# An antibody Fv against a DUF2489 domain

The starting design, an antibody Fv, lay across a mostly helical face of a DUF2489 domain-containing protein from Burkholderiales.

Target: MKKHTTHWEYVRSVRQQVVSTAQAMLDGRLSFLIGSRQLAGLRHETDITDDDADFLIFVAIDSETDAFPLGSVREHWDQRALAKLEPKIKEAEFWASTVGADACRSLIARFAE

Starting design: VH: QVQLQQSRAELARPGASVKMSCKASGYSFASNAIQWVKQRPGQALEWIGYIDLDSGGTKNNQKFKDKATLTADKSSSTAYMQLSSLTSDDSAVYYCARGRHMFLYWGQGTTLTVSS VL: DIVLTQSPAILSVTPGDSVSLSCRASQSIHQFLHWYQQRSHESPRLLITYATTLQSGIPSRFSGNGSGTDFTLNINSVETEDFGMYFCQQGTENSSTFGGGTKLEIK

Predicted structure:
């Protein structure tokens, strides 16, 4: 795969990463909580306004759920405490998918090429 | 089960100060921000500000910046609001709520009556 | 500052009617609008987040739509337990604003 040679080639590649991430979230291949954190982290690299409505949804999801252990950080938690959180994490996943699905579809349509 | 337990009703004289509490318990997917809201009888809800229980960071409605002081005790998961220089306009129910952008869980309210 | 204007101030209906409550923002708030119900002598209860997302445990007769500056809360077939106050709210990292409320009352 060729390296990026211009700023716009870099922006285009990040936009495609946004599309693939959003599609994985919609397909159930990626957690909406994990995916929202990833999308929130990518927003400044897509050459788009800081107040973009679609990205702000994922910023809000990330902000509302930032106390939950996700991915490998879960290995460092007391497993009894983690088991008490699992129903709430599942509830948060459902909420996030409901709130964020339309923004995922919008980003895919806006950045698809 | 998330609960926000607020302190009991307060009766105060004009010019005094009161400090009310909001104790959070239970786990929630919502952020550890505690919001404070004023509601005078028969009137709308008015946002006062919030405090983040984890960081201690606060934001206040400019209208209340000299009226309300928000603090927290992280070890007890308790937020506090002190209202100073009380007047009859401060007579209201004060709610705490949990969440950063939306107010997902609400306390039962603390009624403050300021009378001469 | 963002101002939320709710209308009507009072909405008188008979149980079984379907109603729509309006919330208008002074500038675009995208979909960052939330709806609350407050029955007499109770704390507010969150009904809808981000304009359209129904909260767990809220009856499906409630729905929301809108984006930008114009938002609507819909109640299909109002039940007696639905009477009370309804507030819209927007929240950003720096501030939050409530609308003036709509009182839903029995006709």
């Amino acid at each position: 795969m060729k390296k990026h040679t211009t700023h716009w080639e870099y922006v285009r590649s990040v936009r495609q990463q946004v599309v693939s991430t959003a599609q994985a979230m919609l397909d159930g291949r990626l957690s909406f909580l994990i995916g929202s954190r990833q999308l929130a982290g990518l927003r400044h690299e897509t050459d788009i306004t800081d107040d973009d409505a679609d990205f702000l949804i994922f910023v809000a999801i990330d902000s509302e759920t930032d106390a939950f252990p996700l991915g490998s950080v879960r290995e460092h938690w007391d497993q009894r405490a983690l088991a008490k959180l699992e129903p709430k994490i599942k509830e948060a996943e459902f909420w996030a998918s409901t709130v964020g699905a339309d923004a995922c579809r919008s980003l895919i349509a806006r950045f698809a090429e | 089960q998330v609960q926000l337990q607020q302190s009991r009703a307060e009766l105060a004289r004009p010019g005094a100060s009161v400090k009310m509490s909001c104790k959070a318990s239970g786990y929630s997917f919502a952020s550890n921000a505690i919001q404070w809201v004023k509601q005078r009888p028969g009137q709308a809800l008015e946002w006062i500000g919030y405090i983040d229980l984890d960081s201690g960071g606060t934001k206040n409605n400019q209208k209340f910046k000299d009226k309300a002081t928000l603090t927290a005790d992280k070890s007890s998961s308790t937020a506090y609001m002190q209202l100073s220089s009380l007047t009859s306009d401060d007579s209201a129910v004060y709610y705490c709520a949990r969440g950063r952008h939306m107010f997902l869980y609400w306390g039962q309210g603390t009624t403050l009556t300021v009378s001469s | 500052d963002i101002v939320l204007t709710q209308s009507p101030a009072i909405l008188s209906v008979t149980p079984g009617d379907s109603v729509s409550l309006s919330c208008r923002a002074s500038q675009s708030i995208h979909q960052f609008l939330h709806w609350y119900q407050q029955r007499s002598h109770e704390s507010p209860r969150l009904l809808i987040t981000y304009a359209t997302t129904l909260q767990s445990g809220i009856p499906s007769r409630f729905s929301g739509n809108g984006s930008g500056t114009d938002f609507t809360l819909n109640i299909n077939s109002v039940e007696t337990e639905d009477f009370g106050m309804y507030f819209c709210q927007q929240g950003t990292e720096n501030s939050s604003t409530f609308g003036g409320g709509t009182k839903l009352e029995i006709k």

Numbering is sequential along each chain; binder residues are marked VH or VL, and all others are the target's. CDR-H3 hydrogen-bonded to Ser63 and Glu64, CDR-H1 reached Phe68 and Leu85, and VL aromatics covered Leu56, Ile57, Ala60, Trp95 and Val99. Every structure and binding outcome here was predicted from modeled complexes, not measured.

## The Glu64 region and its flanks

The first mutant, VH Arg100 to Asp with VL His30 to Tyr, had far weaker predicted binding. The arginine had hydrogen-bonded to Ser63 and Glu64, the histidine to the Asp51 backbone. No reliable complex emerged; a new carboxylate near Glu64 may have been repelled.

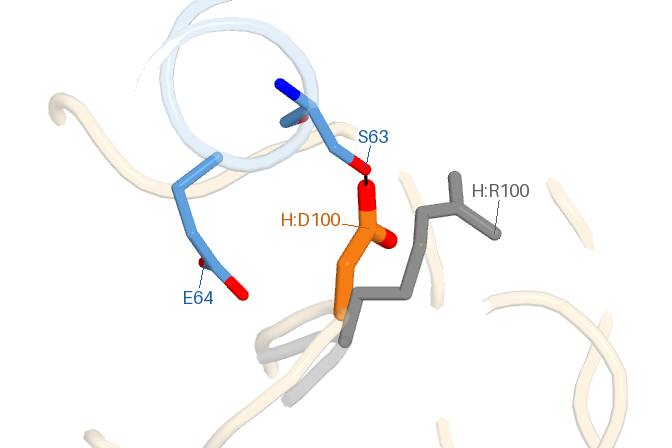
VH Arg100 to Asp beside Ser63 and Glu64, with the old side chain gray, the new one orange and target residues blue. Dashes in these pictures mark polar contacts in a single prediction; only those that persist from model to model count as bonds in the text.

VH Gly99 to Tyr with VL Tyr50 to Trp also ranked far worse. The glycine had grazed Glu64, while the tyrosine had covered Ile57, Ala60, Trp95 and Val99. Placement became uncertain, and either larger side chain could have caused crowding.

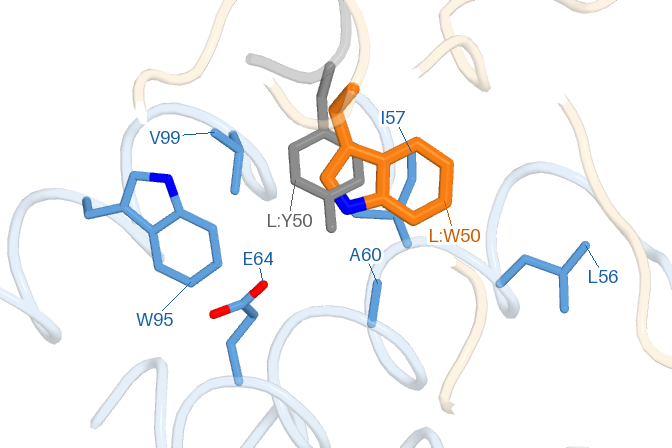
VL Tyr50 to Trp among Ile57, Ala60, Trp95 and Val99.

## CDR-H1 and the Asp66–Phe68 loop

VH Tyr27 to Arg was predicted to boost binding and became the running best. The tyrosine had rested on Leu85; the arginine found no lasting partner. VH Phe29 left Phe68, Ala92 and Trp95, while VH Ala30 gained Phe68 packing and backbone hydrogen bonds to Asp66 and Ala67. The benefit therefore seemed to come from a repositioned loop.

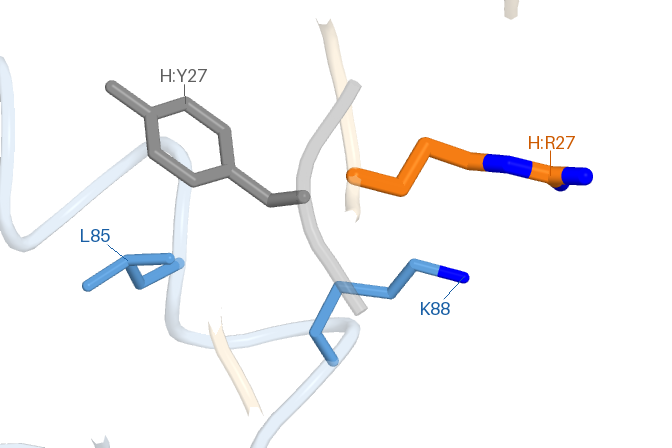
VH Tyr27 to Arg near Leu85 and Lys88.

Predicted binding was weaker with VH Ala30 to Ile and VL Ser56 to Gly. The isoleucine leaned on Glu64, without alanine's backbone bonds, perhaps because it was too bulky for the close approach. The glycine lost only a marginal contact with Glu91.

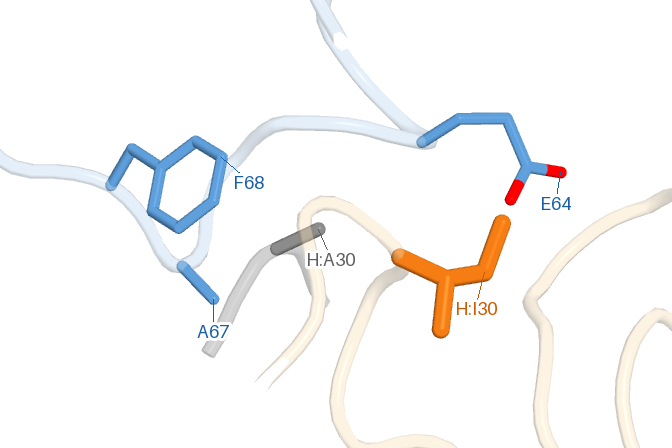
VH Ala30 to Ile near Glu64, Ala67 and Phe68.

Reverting VH Arg27 to Tyr alongside VH Met102 to Phe ranked far worse. The tyrosine returned to Leu85 and VH Ala30 lost its loop contacts, again linking the two positions. The phenylalanine retained methionine's packing on Glu64 and Trp95 but lacked its backbone bond to Glu64.

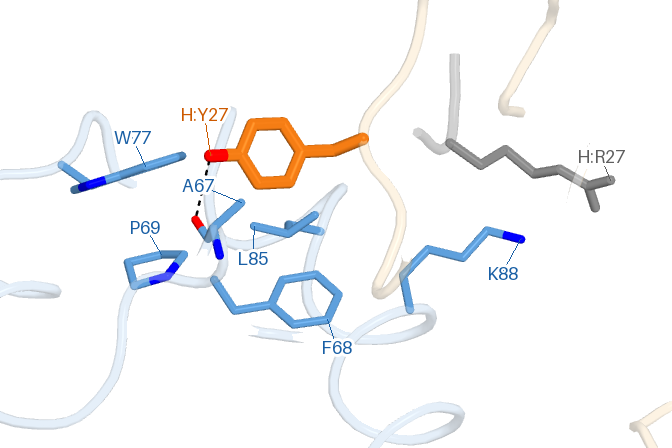
VH Arg27 to Tyr near Phe68, Leu85 and Lys88.

VH Phe29 to Ser with VH Gly99 to Ser left predicted binding essentially unchanged, and neither was kept. Both residues at VH 29 only brushed the target, suggesting that the ring was now dispensable. VH Ser99 added a hydrogen bond to Glu64 without net benefit.

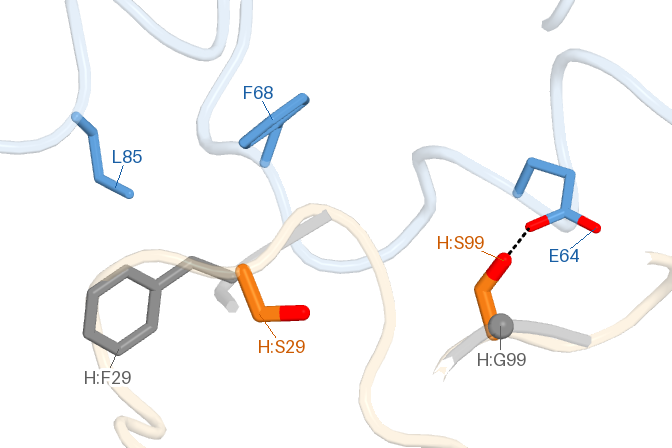
VH Phe29 to Ser and VH Gly99 to Ser near Glu64, Phe68 and Leu85.

## The hydrophobic face around Ala60

The mutant carrying VH Ala30 to Val and VL Phe32 to Tyr was predicted to bind far more weakly. It could not be docked convincingly. Branching might have disturbed alanine's backbone pairing, or the added hydroxyl might have suited phenylalanine's nonpolar partners, Leu56 and Ile57, poorly.

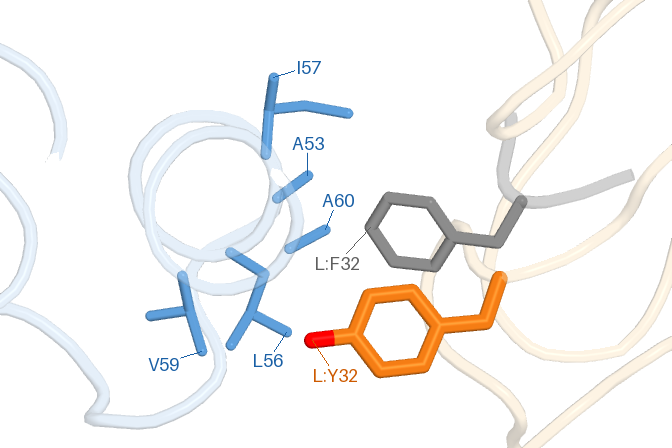
VL Phe32 to Tyr near Leu56, Ile57 and Ala60.

VL Tyr50 to Asn, alone, ranked far worse. The ring had lain against Ala60, Trp95 and Val99, and the mutant had no dependable binding mode. A short polar amide probably could not cover this patch.

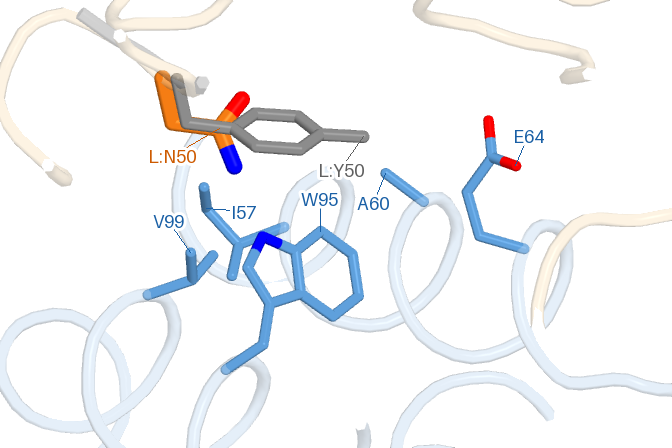
VL Tyr50 to Asn facing Ala60, Trp95 and Val99.

VH His101 to Trp with VL Tyr50 to Phe gave far stronger predicted binding and became the running best. The tryptophan gave up histidine's Ser63 hydrogen bond and Glu64 packing, kept the backbone bond to Glu64, and extended from Ala60 onto Leu56 and Val59. The phenylalanine added Ile57 to tyrosine's contacts. VH Ser31 and VH Asn32 also gained hydrogen bonds to Ser63, Glu64 and Asp66. Fuller hydrophobic burial plausibly helped, though neither substitution was tested alone.

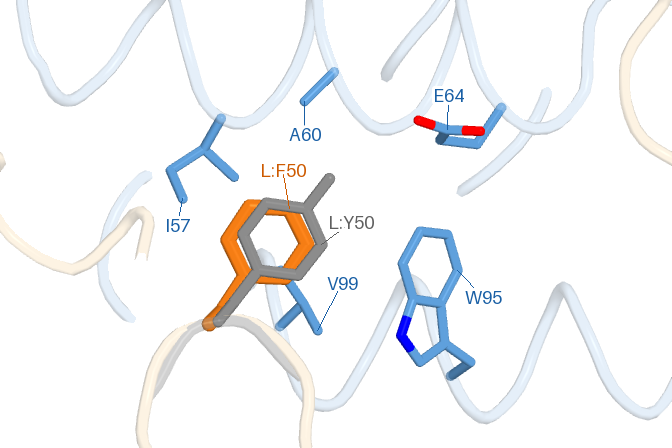
VL Tyr50 to Phe among Ile57, Ala60, Trp95 and Val99.

VH Ser31 to Ala with VL Phe50 to Asp was predicted to diminish binding sharply. No trustworthy arrangement was found. Alanine lacked the hydroxyl that had bonded to the Ser63 backbone, and aspartate replaced a ring with a charge on a nonpolar patch.

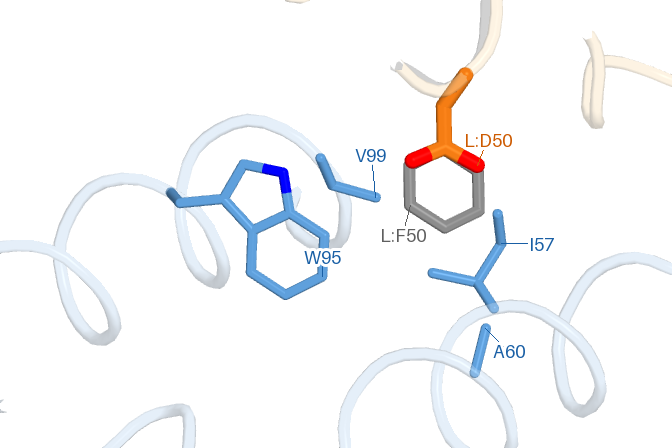
VL Phe50 to Asp facing Ile57, Ala60, Trp95 and Val99.

## The rim of the interface

VL Gln31 to Asn with VL Gln55 to Met ranked better and became the running best. The shorter amide eased away from Ile57, and methionine skimmed Trp95 as glutamine had. VH Leu104 gained packing on Glu64, while VH Arg100 lost a salt bridge to Asp66. These contacts did not clearly explain the gain.

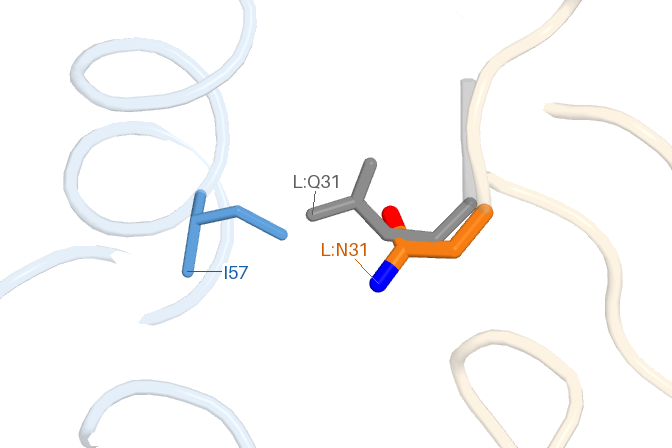
VL Gln31 to Asn beside Ile57.

Predicted binding was far weaker with VH Ala30 to Tyr and VL Thr53 to Leu. The leucine kept threonine's contacts with Thr98 and Val99. The tyrosine still met Phe68, but alanine's backbone bonds vanished, as did neighboring bonds to Ser63 and Asp66, again suggesting too little room at VH 30.

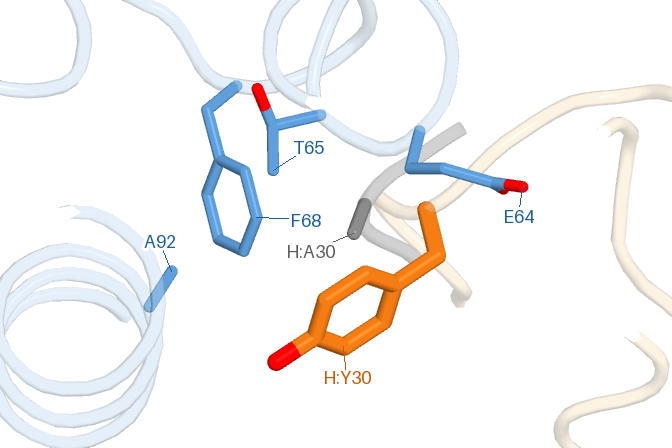
VH Ala30 to Tyr near Glu64, Thr65 and Phe68.

## CDR-H3 and the adjoining VL surface

VH Phe29 to Tyr with VH Trp101 to Ser was predicted to bind more weakly. The tyrosine moved closer to Ala67. The serine added a hydrogen bond to Glu64 but uncovered Leu56, Val59 and Ala60, probably a poor exchange, and CDR-H1 lost hydrogen bonds.

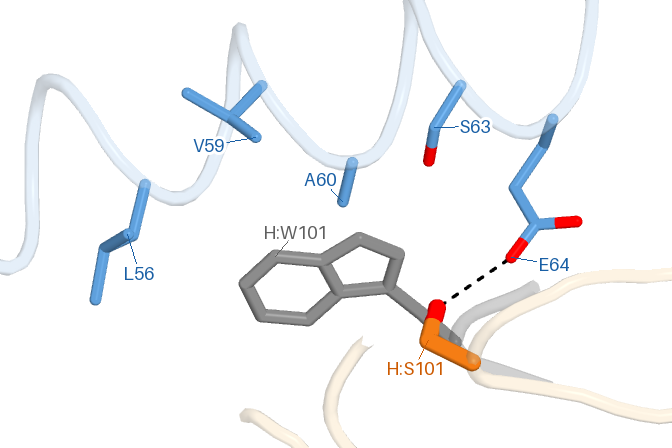
VH Trp101 to Ser near Leu56, Val59, Ala60 and Glu64.

VH Met102 to His with VL Asn31 to Leu ranked far worse. Histidine preserved methionine's contacts with Glu64 and Trp95, and leucine remained at the fringe of Ile57. CDR-H1, however, lost bonds to Ser63 and Asp66. A rigid ring at VH 102 may have fitted less well than a flexible chain.

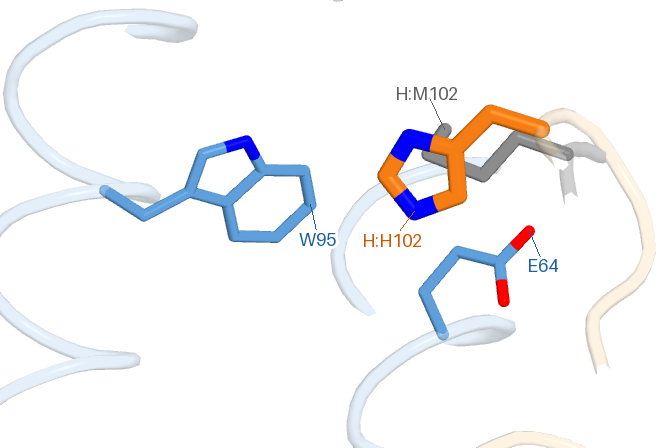
VH Met102 to His beside Glu64 and Trp95.

VH Ser28 to Lys with VH Trp101 to Val greatly weakened predicted binding. Like serine, the lysine hardly met the target. The valine touched Ala60 and Glu64 but fell short of Leu56 and Val59, and VH Asn32 lost hold of Asp66. Nonpolar character without reach was apparently insufficient.

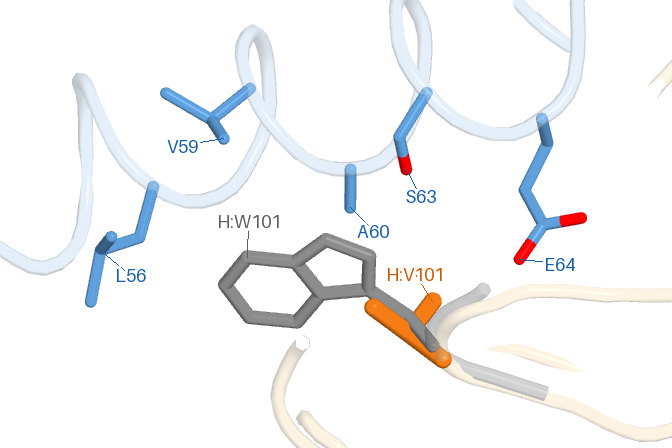
VH Trp101 to Val near Leu56, Val59, Ala60 and Glu64.

The single substitution VL Phe32 to Leu ranked worse. Leucine kept Leu56 but lost Ile57, suggesting that the ring was needed to span both. VL Glu93 lost its salt bridge to Arg43, while VH Arg100 regained one to Asp66.

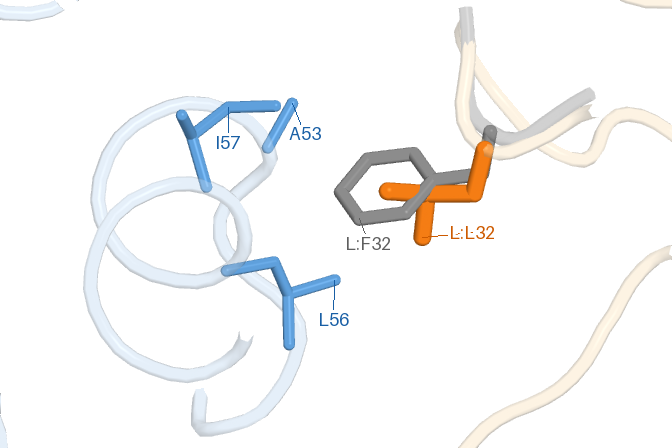
VL Phe32 to Leu near Ala53, Leu56 and Ile57.

## The whole interface

The best design carried VH Tyr27 to Arg, VH His101 to Trp, VL Gln31 to Asn, VL Tyr50 to Phe and VL Gln55 to Met. It ranked far better than the start, with a confidently modeled interface.

Final design: VH: QVQLQQSRAELARPGASVKMSCKASGRSFASNAIQWVKQRPGQALEWIGYIDLDSGGTKNNQKFKDKATLTADKSSSTAYMQLSSLTSDDSAVYYCARGRWMFLYWGQGTTLTVSS VL: DIVLTQSPAILSVTPGDSVSLSCRASQSIHNFLHWYQQRSHESPRLLITFATTLMSGIPSRFSGNGSGTDFTLNINSVETEDFGMYFCQQGTENSSTFGGGTKLEIK

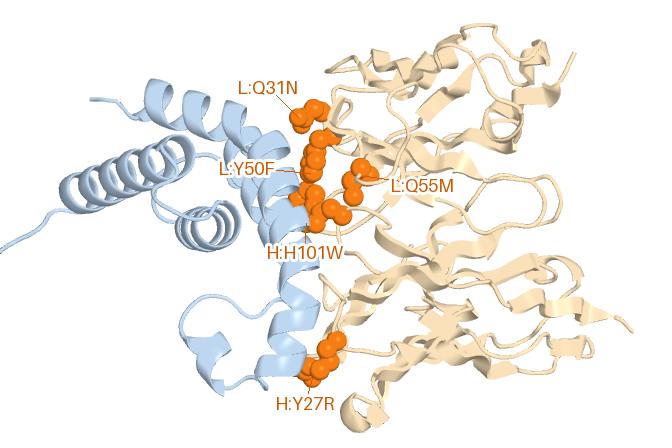
The final complex, with the target pale blue, the binder pale orange and the substituted side chains as orange spheres.

The predictions favored aromatic cover of the hydrophobic face: VH Trp101 over Leu56, Val59 and Ala60; VL Phe32 over Leu56 and Ile57; and VL Phe50 over Ile57, Ala60, Trp95 and Val99. They also favored backbone hydrogen bonds from VH 100–102 to Glu64, with methionine at VH 102. CDR-H1 ranked best drawn against Ser63–Phe68, with arginine at VH 27, a small alanine at VH 30 and polar side chains at VH 31 and 32.

The changes to avoid, though mostly tested in pairs, were added bulk at VH 30, rings at VH 102, smaller side chains at the three aromatic positions, tryptophan at VL 50, and aspartate at VL 50 or VH 100.